Engineer: The starting design is an 89-residue minibinder against an N-acetyltransferase from Paenibacillaceae.

Target: MILYKSDETPSLEEVIALYNKAGLRRPDDERRMNLMLKHANVKISAWHNGKLVGFLRAFTDYCFDCYLNDLAVDPEYQGRGIGKAMVAHLKEQLEKDTLVFLISAPESKPFYKKIGFSHFTDIEDTWRQMIE

Starting design: SEEEEERAAISRFISLLKYMLAILAEMEESDDPEERRALRAEFDAAMRELERLIREAPEETRDAGRSMRFDAIAMLREVDPDSKYGDFR

This is the structural model for those sequences.
């Protein structure tokens, strides 16, 4: 059973391990990563038997806009709806008419299209969804 | 309040990123070298405004602004790879 949390931050080590497994691009600056984790105002984590298996990090004004910066799922846990569930938890925190947007890695385009995002601009990597 | 200032800073970073991405979309669609140069100048001006906003923002929000700046630069390099004026510092 996957447990979702939004009120706490995983350890930096747990996040780095997850990002490395998921192939998420990473600044070569652990100090900056620690500050981003500390100061990100939306953090959603997914847990299986005490192991971090998913993490979503975003920045929002809680009124008009939300930038989804990171979405990572452990490859061994992909295909179980964990990414979709973390996005659903994000949407639950946001007001109606909030624009959620992101810049995806090329391999993530099918995922965002499948869960209802549309292109934000004509640039293929940009995605958006208005919260209903 | 401190929370209001943080939210306002995040909103302004996001607005500038959206504007810069829109400029890049126009650049990618343009075949006119003069138009592309003008759009690049608009992008650069928006980037410098983002850099100014980051410096003036609450400390807690600055890494968000830097992350968005990094993403905008990465996208610029994909859209305008032949530019001799490439890297922001």

How does it sit?

Analyst: It binds through helices 1 and 3 in the prediction. On helix 1, I14, L17 and L21 cover a largely aromatic patch formed by target Y67, F101, I103 and F120, while K18 pairs with target D65. On helix 3, A64, M68 and M75 meet target F59, Y67 and I123, respectively. Every structure and binding effect here is computed, not measured, and reflects a prediction model's assessment of the interface.

Engineer: What does E28N/M75L do? Binder E28, on helix 1, grazes target I123, and M75 lies against target I103, I123 and D125.

Analyst: Predicted affinity is higher, and this becomes the working design. N28 settles against target I123, while L75 keeps both isoleucines and leaves D125. Binder V79 also reaches I123, although S67 loses a hydrogen bond to target N69. A closer fit around I123 may explain the gain, but neither substitution is isolated.

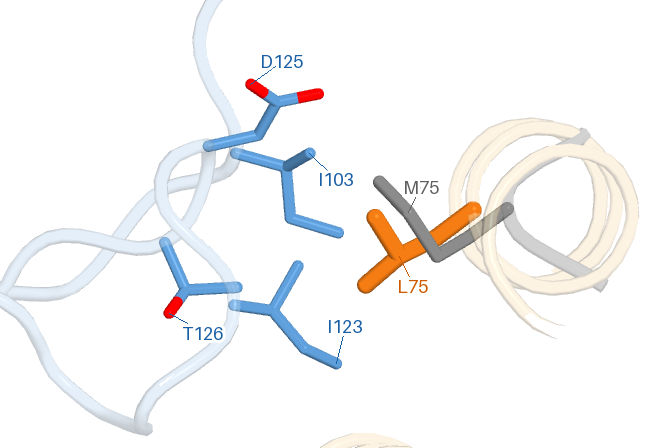
M75L near target I103, I123, D125 and T126, with the old side chain gray, the new one orange and target residues blue. Each close-up shows one of several predicted models, with close polar atoms joined by dashes; a bond that most other predictions lack is treated as absent in the text.

Engineer: And I14L/L17F, on helix 1? I14 touches target D65 and F101, and L17 touches target Y67 and F101.

Analyst: The pair is predicted to stabilize the complex and is carried forward. L14 spans target T60, D61, D65, Y67 and F101, and F17 keeps its aromatic partners. Leucine's different branching may fit better, and phenylalanine offers ring-to-ring packing.

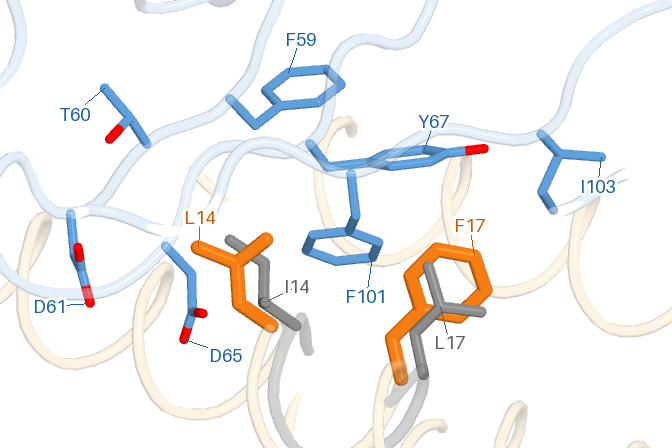
I14L/L17F beside target T60, D61, D65, Y67 and F101.

Engineer: How about R66E/L75F, on helix 3? R66 has no lasting target contact, and L75 rests on target I123.

Analyst: Predicted affinity is much lower, so the working design stands. E66 also finds no partner, and F75 touches target I103 instead of I123. The ring may be too bulky here, though the charge reversal could contribute.

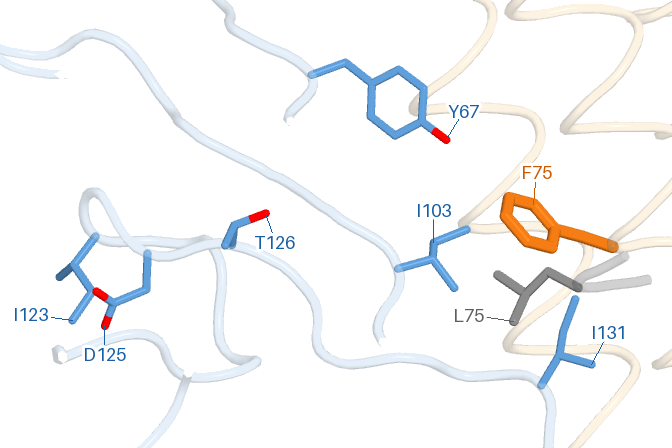
L75F among target I103, I123, D125 and T126.

Engineer: What about L14M/L21H? L14 fills the site between target T60 and F101, and L21 meets target F101 and F120.

Analyst: This is predicted to destabilize the complex severely and is dropped. The binder cannot be placed reliably, so its new contacts are unknown. Flexible methionine and more polar histidine may replace the leucines' hydrophobic packing poorly.

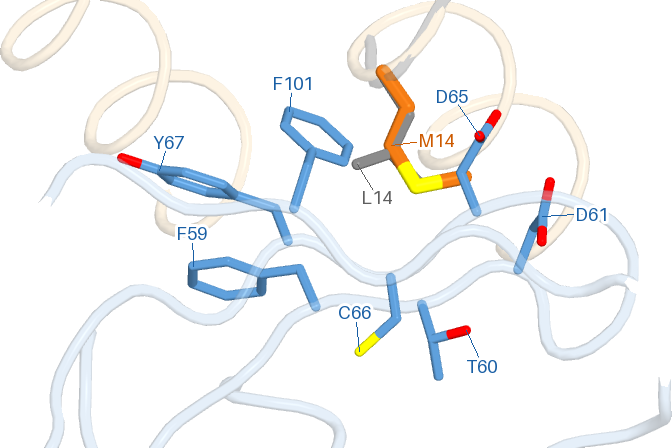
L14M laid onto the earlier design's pose, near target T60, D65, Y67 and F101.

Engineer: Take I10T/L14W. Both original helix 1 residues touch target T60, with L14 extending to Y67 and F101.

Analyst: Predicted affinity is far lower than the working design's, and no dependable binding arrangement emerges. Tryptophan may overfill the site, while threonine offers less hydrophobic surface.

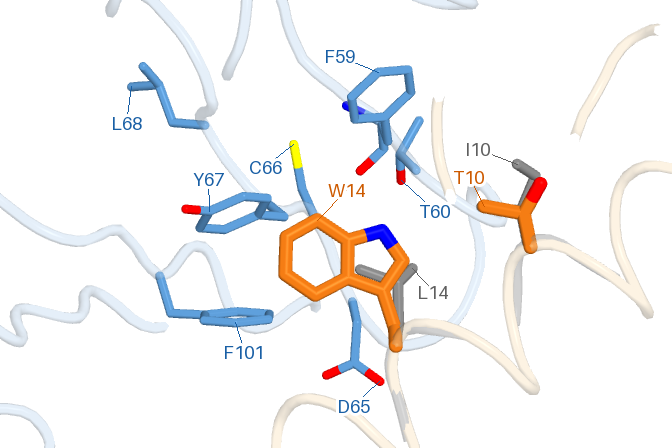
I10T/L14W laid onto the earlier design's pose, near target F59, T60, Y67 and F101.

Engineer: What happens with L24F/E60W? L24, on helix 1, just brushes target I123, and E60, on helix 3, leans on target H39.

Analyst: The design is predicted to destabilize the complex and is set aside. F24 engages I123, but binder L75 and V79 lose it, and W60 hardly reaches H39. The phenylalanine may displace useful packing rather than add to it.

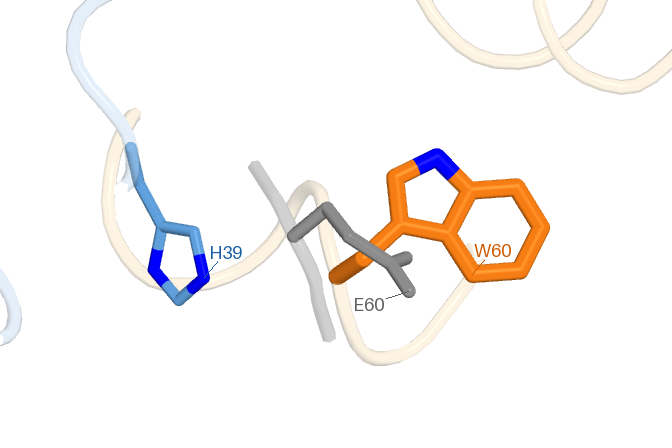
E60W beside target H39.

Engineer: And I10Y/E29S, on helix 1? I10 contacts target T60, and E29 sits against the similarly charged target D122.

Analyst: Predicted affinity is lower, so neither is kept. Y10 leaves T60 for target N41 and D61 and hydrogen-bonds to the backbone of target H39. S29 only skims D122. Removing repulsion ought to help, which suggests, without proving, that tyrosine fits poorly.

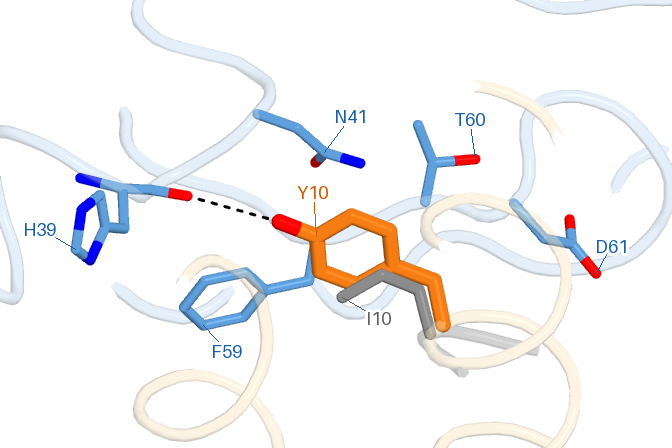
I10Y near target H39, N41, T60 and D61.

Engineer: How does L24M/S67K fare? L24 lies at the edge of target I123, and S67, on helix 3, touches target F59.

Analyst: It has lower predicted affinity and is not adopted. M24 remains marginal. K67 contacts target F59 and N69 but approaches target R26, and binder D63 loses target L35. Repulsion between lysine and arginine is a plausible cost.

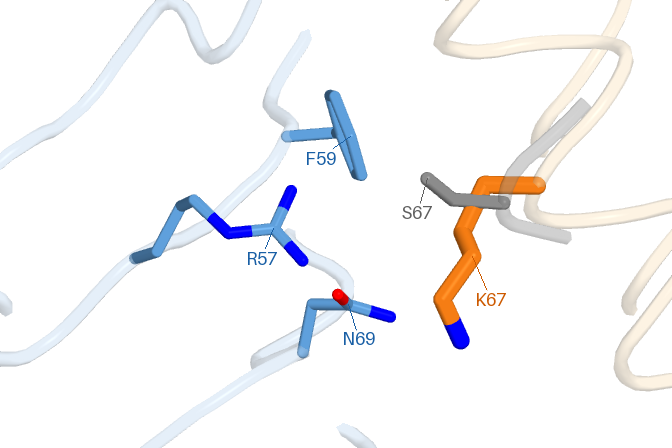
S67K beside target R57, F59 and N69.

Engineer: What of F17V/L75N? F17 lies against target Y67 and F101, and L75 against target I123.

Analyst: Strong destabilization is predicted, and the working design is unchanged. There is no trustworthy pose to inspect. A smaller valine and a polar asparagine probably weaken hydrophobic packing on both helices at once.

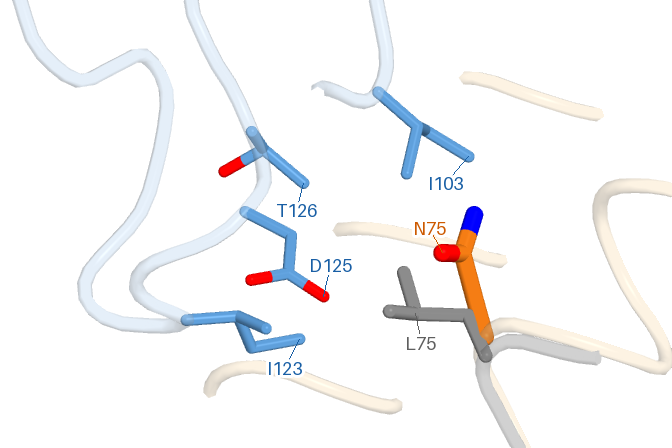
L75N laid onto the earlier design's pose, near target I103, I123, D125 and T126.

Engineer: Consider A64I/M68I, on helix 3. Both original residues touch target F59, and M68 also meets target Y67.

Analyst: Predicted affinity is much lower, so the pair is discarded. I64 keeps F59, but I68 retains only Y67. On helix 1, I10, L14 and N28 lose target T60, D61 and I123, respectively. Isoleucine branches close to the backbone, and that bulk may shift how the whole binder sits.

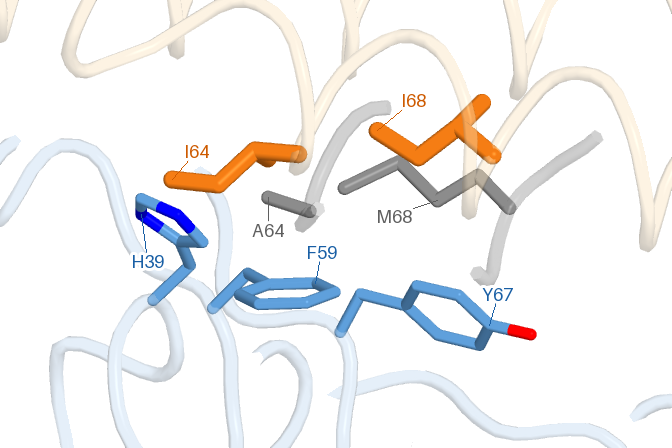
A64I/M68I beside target H39, F59 and Y67.

Engineer: And L14V/E60P/D71L? L14 occupies its site beside target F101, E60 touches target H39, and D71, on helix 3, hydrogen-bonds to target Y67 and N69.

Analyst: Together they are predicted to destabilize the complex greatly, and none is retained. The binder's placement is uncertain, and each could be responsible: valine has less reach, proline can disturb a helix, and leucine cannot make aspartate's side-chain hydrogen bonds.

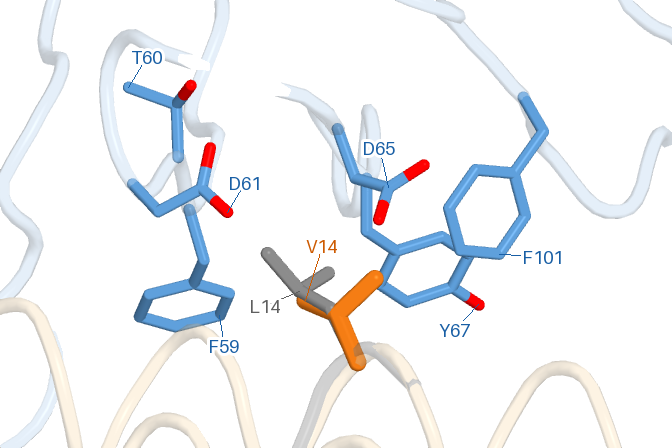
L14V laid onto the earlier design's pose, near target T60, D61, Y67 and F101.

Engineer: What about L14V/K18G? Both original residues touch target D65 and F101, with K18 forming a salt bridge to D65.

Analyst: Predicted affinity is far lower, and the working design stays. Again no reliable pose appears. Glycine cannot form the salt bridge and may loosen helix 1, but its effect cannot be separated from valine's.

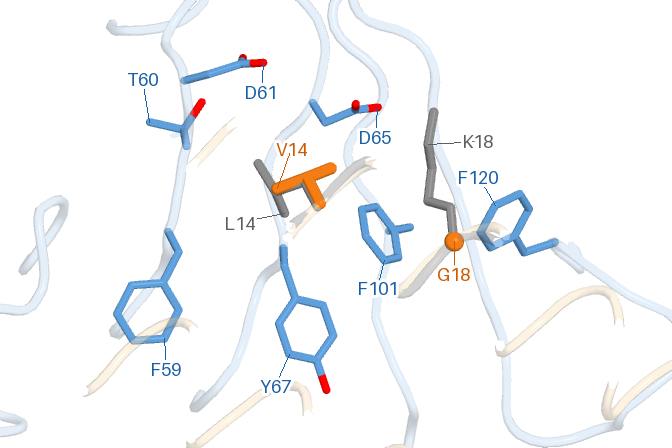
L14V/K18G laid onto the earlier design's pose, near target D65, Y67, F101 and F120.

Engineer: How about E29K/D63E? E29 faces the acidic target D122, and D63, on helix 3, touches target L35.

Analyst: Predicted affinity is higher, making this the working design. K29 contacts D122 without the like-charge conflict, though no salt bridge appears there. E63 forms one with target R32 and meets target M36. Relief of repulsion and glutamate's longer reach could both contribute.

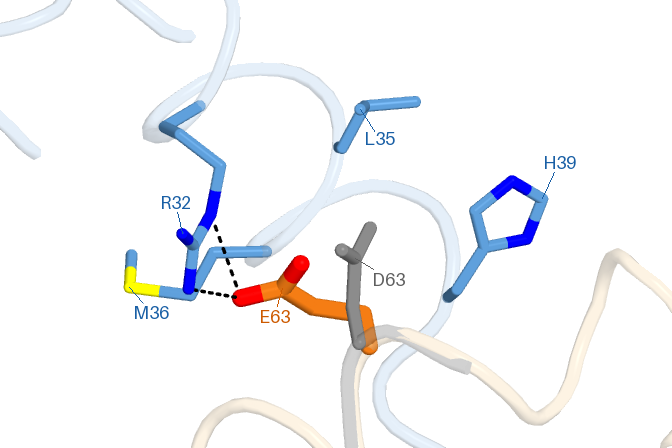
D63E near target R32, L35, M36 and H39.

Engineer: What does R7L/Y19E/A25G do on helix 1? R7 touches target Y62, Y19 has no consistent target partner, and A25 meets target T121 and I123.

Analyst: It is predicted to stabilize the complex, and all three join the working design. L7 lies against target D61 and Y62, E19 stays out of the interface, and G25 only grazes target T121 through I123. Binder E60 gains a backbone hydrogen bond to target H39. Leucine may suit the tyrosine ring, but the contacts do not single out a cause.

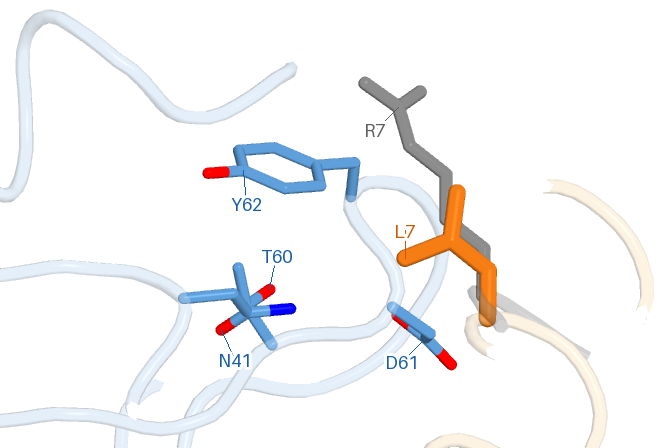
R7L beside target N41, T60, D61 and Y62.

Engineer: And E63Q/R66E? E63 has its salt bridge to target R32 and touches target L35 and M36, while R66 now also contacts R32.

Analyst: Predicted affinity is about the same, so the working design stands. Q63 keeps L35 and M36, both positions lose R32, and binder S67 gains a hydrogen bond to target N69. The salt bridge may be dispensable, or its loss offset. This also hints that L75F was the larger problem in R66E/L75F.

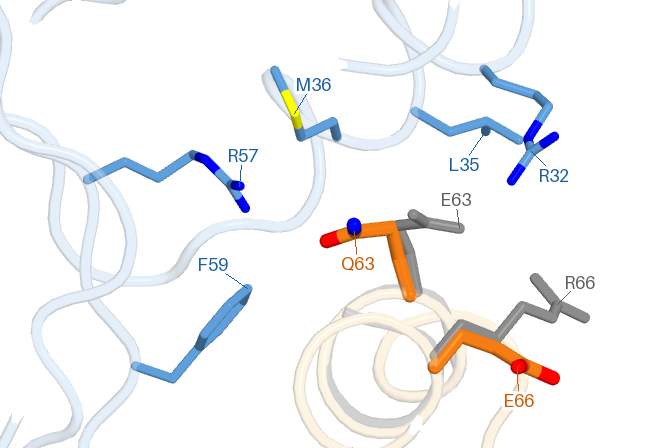
E63Q/R66E near target R32, L35 and M36.

Engineer: What about K18Y/A22R/E78A? K18 pairs with target D65 and lies along F101 and F120. Binder A22 brushes target T121, and E78, on helix 3, sits near the acidic target D125.

Analyst: There is little change in predicted affinity, and these are not carried forward. Y18 contacts target L99, F101 and F120 and hydrogen-bonds to target R128. A78 removes one like-charge pairing, but R22 creates another with R128. Gains and losses may cancel.

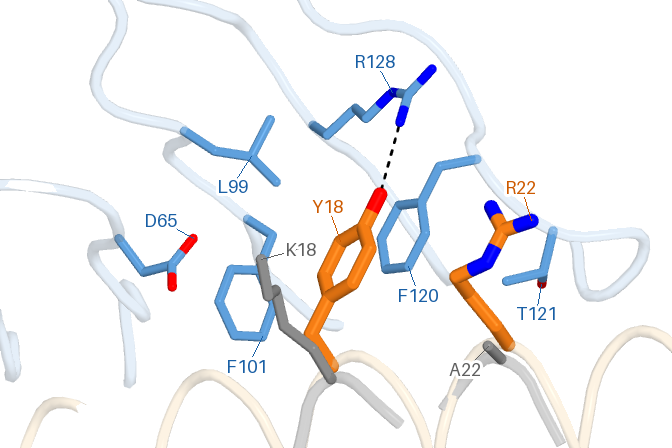
K18Y/A22R near target D65, L99, F101, F120 and R128.

Engineer: How does L21R/S67E fare? L21 rests on target F101 and F120, and S67 on target F59.

Analyst: It is predicted to destabilize the complex sharply and is rejected. R21 still touches both rings, and E67 adds a salt bridge to target R57 and a hydrogen bond to target N69. However, binder K18 loses target F101 and F120, and E63 loses target M36. Partly burying new charges beside aromatic residues may cost more than those bonds return.

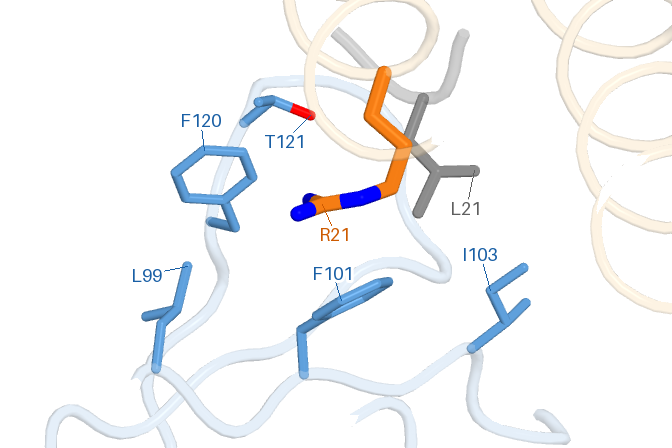
L21R among target L99, F101, I103 and F120.

Engineer: Which design comes out best overall?

Analyst: The one combining E28N/M75L, I14L/L17F, E29K/D63E and R7L/Y19E/A25G. Its predicted affinity is much higher than the starting design's, and its interface is modelled with confidence.

Final design: SEEEEELAAISRFLSLFKEMLAILGEMNKSDDPEERRALRAEFDAAMRELERLIREAPEETREAGRSMRFDAIALLREVDPDSKYGDFR

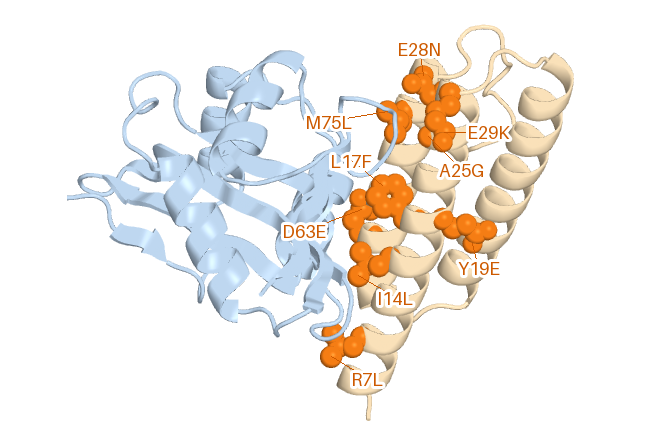
The final complex, with the target pale blue, the binder pale orange and side chains that differ from the start as orange spheres.

Engineer: So what does this target want from a binder?

Analyst: The predictions favor well-fitted hydrophobic side chains over target F59, Y67, F101, F120 and I123. On binder helix 1, that means leucine at 14 and 21 and phenylalanine at 17, with L7 and I10 extending the packing. On helix 3, it means a small A64, a flexible M68 and leucine at 75.

Polar contacts surround that core: binder S11 with target D61, K18 with target D65, D71 with target Y67 and N69, and E63 with target R32. Lysine at binder position 29 appears to suit target D122. Binder positions 18 and 63 seem adaptable, since designs that lose either salt bridge but keep packing there hold their predicted affinity.

The predictions disfavor designs that reshape binder position 14, put polar or charged residues at 21, charge 67, or place isoleucines at 64 and 68. Large rings at 10, 24, 60 or 75 also appear only in designs with lower predicted affinity. Because the substitutions come in groups, these preferences are inferences, but added contacts seem not to pay when they disrupt the hydrophobic core.